How does a binder grip a surface where greasy side chains sit right beside acidic ones? Covering the former pays, but burying a charge or a polar backbone group costs energy unless it finds a partner. That is the problem posed by our target, a YlxR domain-containing protein from the Terrabacteria group, at a site spanning a strand, a loop and a helix.

Here is the target: MKQKKIPLRKCIASQEMFPKKSLIRIVRTPDNEVLIDPTSKKSGRGAYLCAKEDYIDLAQKRKAIERALKVQVDPVLYDQLREYAKTVIHDE

And here is the starting nanobody: QLQLVESGGGLVQAGGSMRLSCAASGSIEYYVMGWHRQAPGKQRELVAAIFLELTKYDDSVKGRFTISRDNTKNTVYLQMNSLKVEDTAVYYCARSSFFGIPPKYWGQGTQVTVSS

Predicted complex (target, then binder):
Amino acid sequence: MKQKKIPLRKCIASQEMFPKKSLIRIVRTPDNEVLIDPTSKKSGRGAYLCAKEDYIDLAQKRKAIERALKVQVDPVLYDQLREYAKTVIHDE
Amino acid sequence: QLQLVESGGGLVQAGGSMRLSCAASGSIEYYVMGWHRQAPGKQRELVAAIFLELTKYDDSVKGRFTISRDNTKNTVYLQMNSLKVEDTAVYYCARSSFFGIPPKYWGQGTQVTVSS
């Protein structure tokens, strides 16, 4: 079996490395809009967060999105991320 | 360039029901879609919003209004039951990135008038 190179990115909550497909990309666009970026194609300053409830809880506790993107974040954003995370498929 | 077009408004008697539709020219799946309303002389206010399975409602409409979406048709709905005269307003469809952030895209609005 040929070994595949898996792209990894750092989770802003835990500082651990995860496969890119397991992460949510959150971007601050040049117009200062904060978006969930499912395709990783949107322009702007991006941050990666592991798409699991425990890591989203940790990000909220540590204000990881606020610090990484230098924005103010409404607590409802973290509820929206938890709902989005249900759509992310994790390989074991 | 996203376009939002509302339909389904009109005149209805108090206690009646009405369903509004909002057709989007692009994807709605991973965005917050919302209905806002503006009564004469008042500020535009959020009525209902939806992101995936997560819904939020203004307290004045909770239990009477239901927001839903059909991602395959890029369409959002507002089912309005037990209508009251105070529900009279222009209703606007809107798209936001997150709950609590002012919408970037708005429809032109549809008038809902509730008569006693």

Numbering runs sequentially along each chain. Every structure and outcome here is computed, and none has been confirmed by experiment. Each design is built on the best so far, the incumbent, and compared with it.

With L54F and K56Q, both in CDR2, the binder is predicted to hold the target far less firmly. Its L54 originally rests against the target's D79 and E83, while K56 only grazes V76. The variant cannot be placed reliably, so we have no new contacts to read and cannot divide the blame. We keep the starting design.

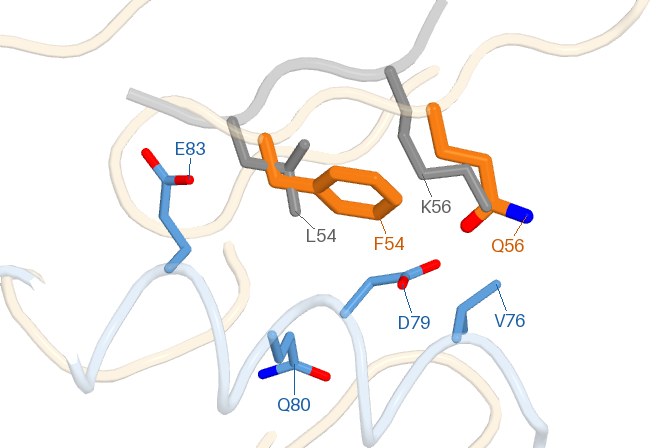
L54F and K56Q, with old side chains in gray, new ones in orange, and target V76, D79, Q80 and E83 in blue. These views use one predicted model apiece and draw its polar contacts as dashes; the discussion ignores those that don't recur across predictions.

With F51W and L54R in place, predicted binding is about the same. The tryptophan keeps the target's Q80 and Y84 and trades E83 for I36, while the arginine forms a salt bridge with E83. The pose shifts, and the binder's L52 and E53 lose their E83 contacts. Gains and losses may cancel, and the incumbent stays.

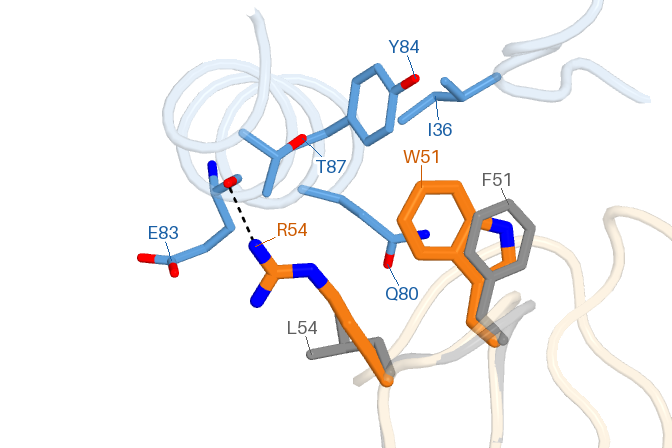
F51W and L54R near target I36, Q80, E83, Y84 and T87, with the old binder laid onto the new pose.

E53K, also in CDR2, is favorable for predicted binding. Either residue uses its backbone to hydrogen-bond with the target's E83, so the contacts don't explain the gain. Perhaps, in this pose, removing a negative charge near an acidic helix helps. We carry K53 forward.

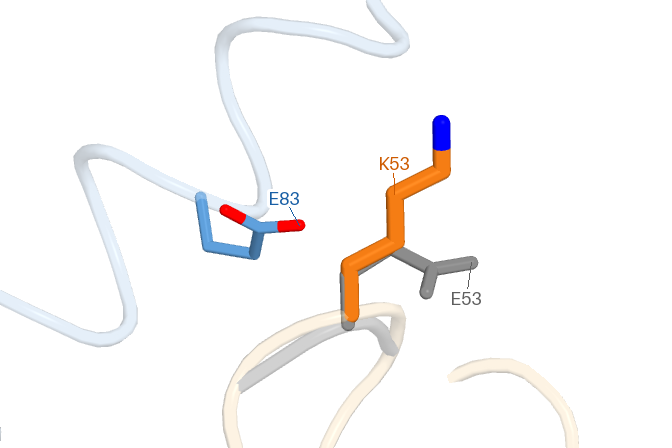
E53K beside target E83.

With S97Q in CDR3, the modelled binder holds on more firmly. Serine hydrogen-bonds to the target's E33 and, through its backbone, to Q80. The longer glutamine bonds instead to the backbone of V34, plausibly satisfying a polar group on the strand. The pose shifts too: the binder's Y31 gains a hydrogen bond to E33, and its Y30 leaves Y84 for D37 and K42. This becomes the incumbent.

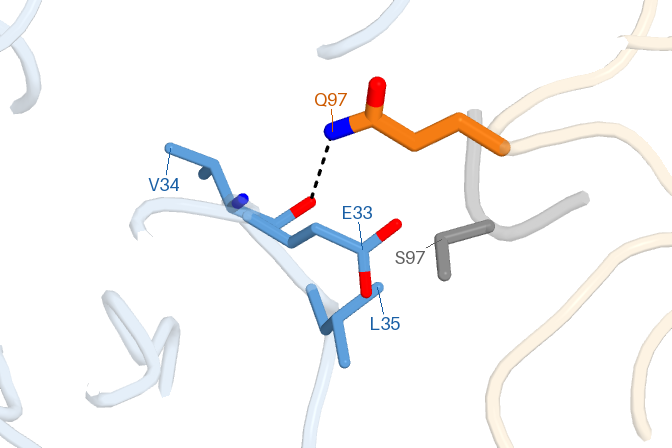
S97Q alongside target E33, V34 and L35.

Put Y31D into CDR1, and the design is expected to bind far worse. The tyrosine lies against the target's E33 and L35 and hydrogen-bonds to E33. No trustworthy pose emerges with aspartate, but a likely explanation is that we have removed a ring and set one acid against another. Y31 stays.

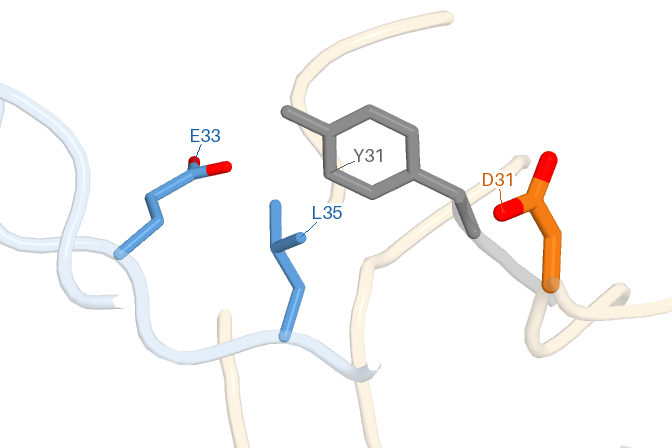
Y31D with target E33 and L35.

F98L, in CDR3, is unfavorable for computed binding. Phenylalanine touches both L77 and Q80 on the target helix, whereas leucine reaches only Q80. The binder also shifts, giving up Y31's hydrogen bond and Y30's contacts with D37 and K42. The ring's reach seems to matter, and we drop the change.

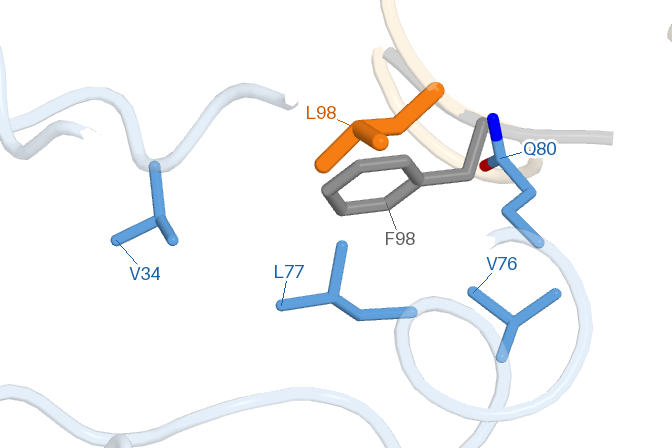
F98L among target V34, V76, L77 and Q80.

With V32H in CDR1, the predicted hold is far weaker. Valine only brushes the target's Q80, and the histidine variant has no dependable placement, so contacts tell us little. A bulkier, polar ring might disturb the nanobody's own packing. The incumbent stands.

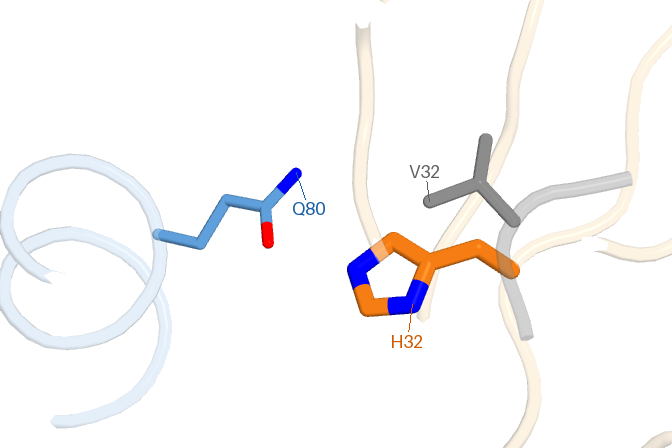
V32H near target Q80.

With F98Y in place, the design is predicted to bind better. The ring keeps the target's L77 and Q80, adds V34 and V76, and now hydrogen-bonds to the backbone of V34. Tyrosine differs only by a hydroxyl, which apparently lets one side chain both cover the helix and give the strand a polar partner. Y98 joins K53 and Q97 in the incumbent.

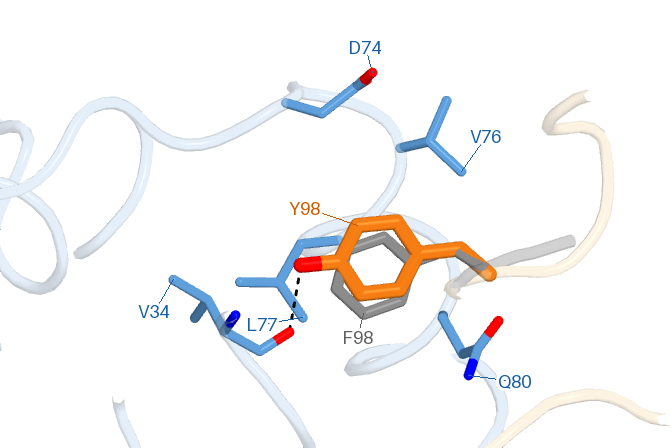
F98Y amid target V34, D74, V76, L77 and Q80.

L54I is neutral for predicted binding. In the current pose, leucine lies along the target's E83, Y84 and T87. Isoleucine keeps only E83, while the binder's Q97 picks up L35. That may compensate, or the lost contacts may be worth little. The incumbent is unchanged.

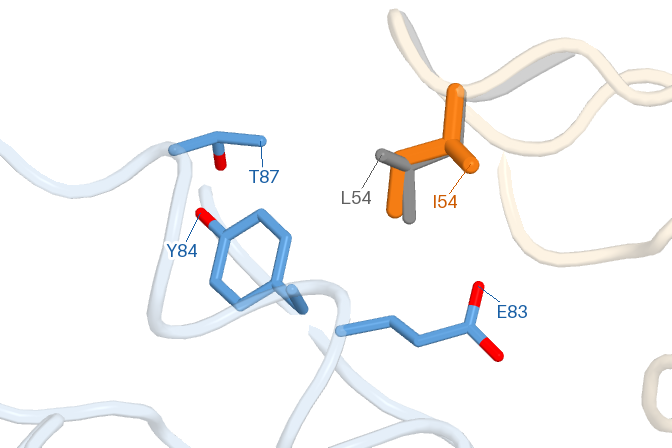
L54I against target E83, Y84 and T87.

With K53E, which restores the original glutamate, the modelled binder holds about as firmly. By now the lysine has no consistent target contact, and glutamate hydrogen-bonds to the target's T87. Lysine's earlier advantage therefore seems to depend on context, perhaps on the earlier pose. We stay with K53.

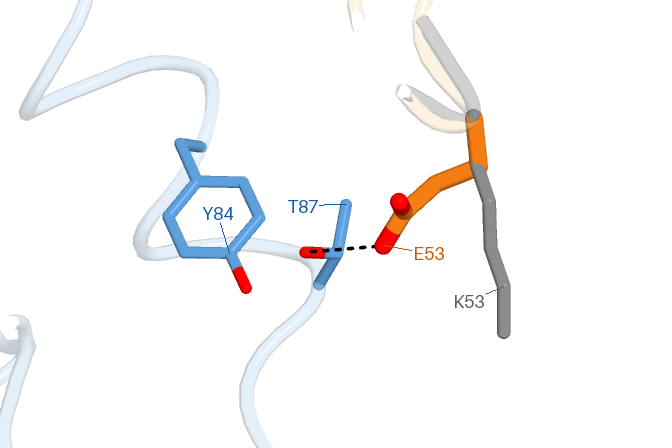
K53E beside target Y84 and T87.

Make I101L in CDR3, and expected binding is much the same. Both isomers touch the target's V76, which suggests that either shape supplies enough nonpolar surface. The binder's L54 loses touch with Y84 at no evident cost. We keep I101.

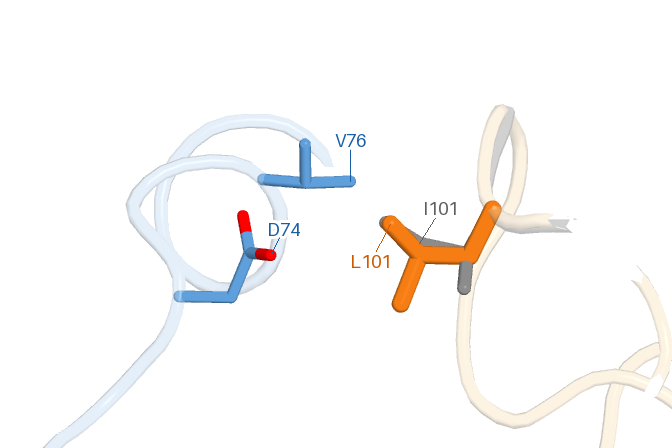
I101L near target D74 and V76.

Together, L54H and Q97K are strongly unfavorable for predicted binding. Histidine retains only T87 of leucine's partners on the target helix. Lysine lies against E33 and L35 but lacks glutamine's bond to the V34 backbone, and the binder's F99 stops leaning on Q80. A positive charge beside an acid evidently guarantees nothing, though either change could be responsible. Neither is kept.

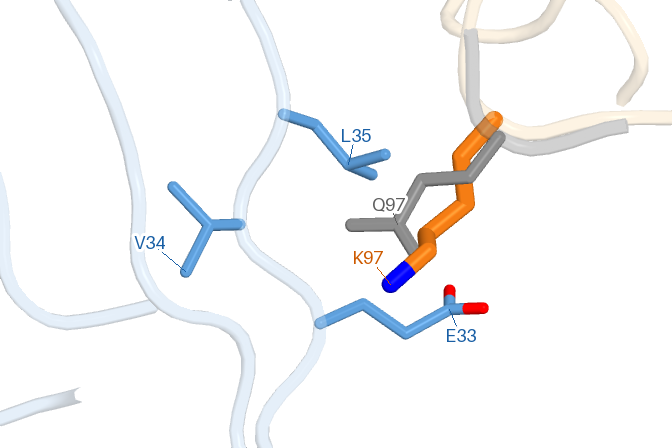
Q97K alongside target E33, V34 and L35.

With F51I, the binder is computed to hold far less firmly. Phenylalanine spans I36 on the target strand and Q80 on the helix, while isoleucine reaches only Q80. The binder's L52 picks up I36, but Y30 loses its P38 contact and T39 hydrogen bond, and F99 its packing against Q80. The broad ring may help seat all three binding loops, and we retain it.

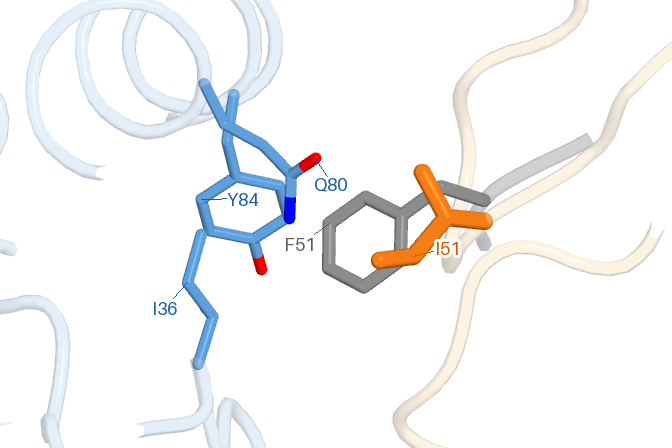
F51I among target I36, Q80 and Y84.

With F51H and L54W in place, the prediction is far worse binding. Histidine hydrogen-bonds to the target's Q80 but abandons I36, while tryptophan keeps leucine's partners. The binder also loses K56's salt bridge to E83 and F99's backbone bond to Q80. Losing I36 echoes F51I, but we cannot rule out tryptophan's bulk as a cause. The incumbent stays.

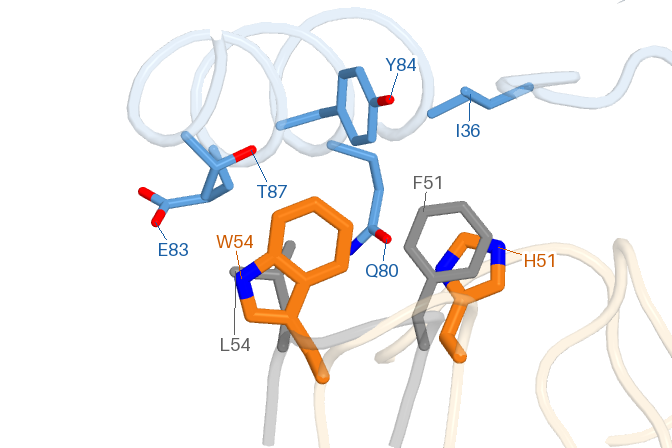
F51H and L54W with target I36, Q80, E83, Y84 and T87.

L52V with L54I is favorable for modelled binding. Both positions keep their target partners: P38 and Y84 for valine, and E83, Y84 and T87 for isoleucine. The gains lie elsewhere, as the binder's Y30 settles against T39, F51 against Y84, and Q97 against L35. Since L54I alone is neutral, the smaller valine may allow a closer fit, by itself or together with isoleucine. We carry both forward.

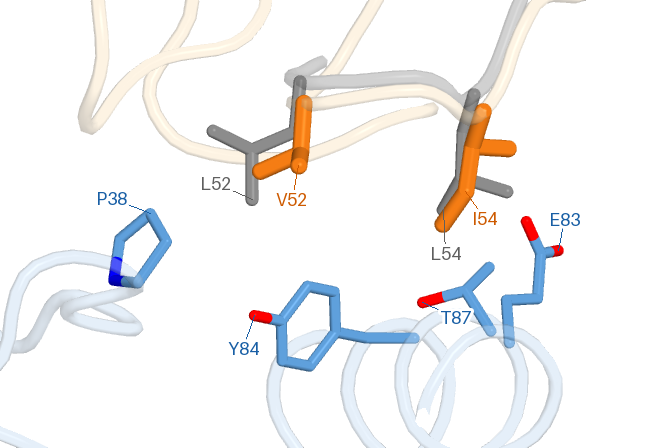
L52V and L54I near target P38, E83, Y84 and T87.

With F99N in CDR3, the predicted grip is weaker. Asparagine preserves this position's backbone hydrogen bond to the target's Q80 but loses the ring's packing against that residue, and the binder's Y30 trades packing against T39 for L35. The ring seems to add something beyond the hydrogen bond, and F99 stays.

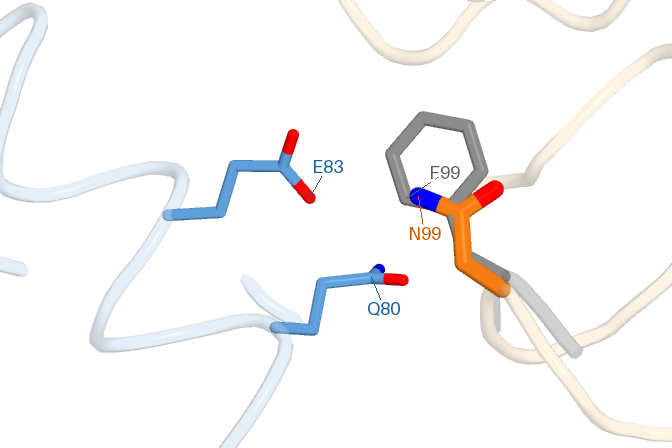
F99N beside target Q80 and E83.

The best design overall carries L52V, E53K, L54I, S97Q and F98Y. It is predicted to bind far better than the start, with a confidently modelled interface.

Here is its sequence: QLQLVESGGGLVQAGGSMRLSCAASGSIEYYVMGWHRQAPGKQRELVAAIFVKITKYDDSVKGRFTISRDNTKNTVYLQMNSLKVEDTAVYYCARSQYFGIPPKYWGQGTQVTVSS

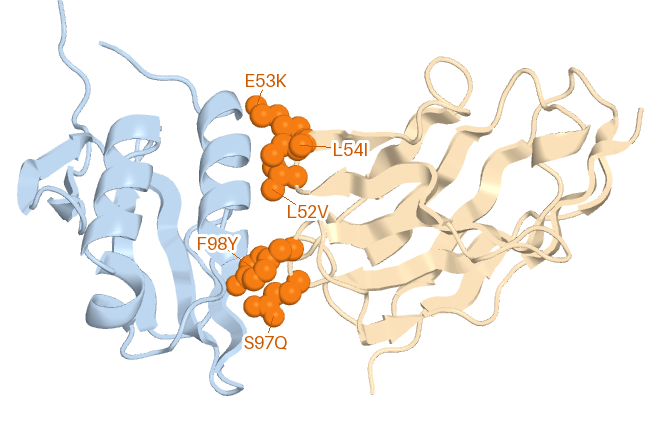
The whole final complex, with the target in pale blue, the binder in pale orange, and side chains that differ from the start as orange spheres.

So what does this target want? The predictions favor aromatic cover combined with well-placed, uncharged hydrogen-bond partners. Along the target strand, that means binder Q97 and Y98 bonding to the backbone of V34, and Y31 pairing with E33. Around the target's Q80, it means rings at binder positions 51, 98 and 99, with 51 also reaching I36. The binder's Y30 covers the target loop and its K56 pairs with E83, though neither is tested alone.

Near the target's Y84, the predictions favor the compact, branched pair V52 and I54. There is latitude at binder position 101, which takes isoleucine or leucine, and at 53, which takes either charge in the later pose. They argue against an acid at 31, histidine at 32, and giving up the rings at 51, 98 or 99 for smaller side chains. Lysine at 97 and rings at 54 also deserve caution, although that evidence comes only from paired changes.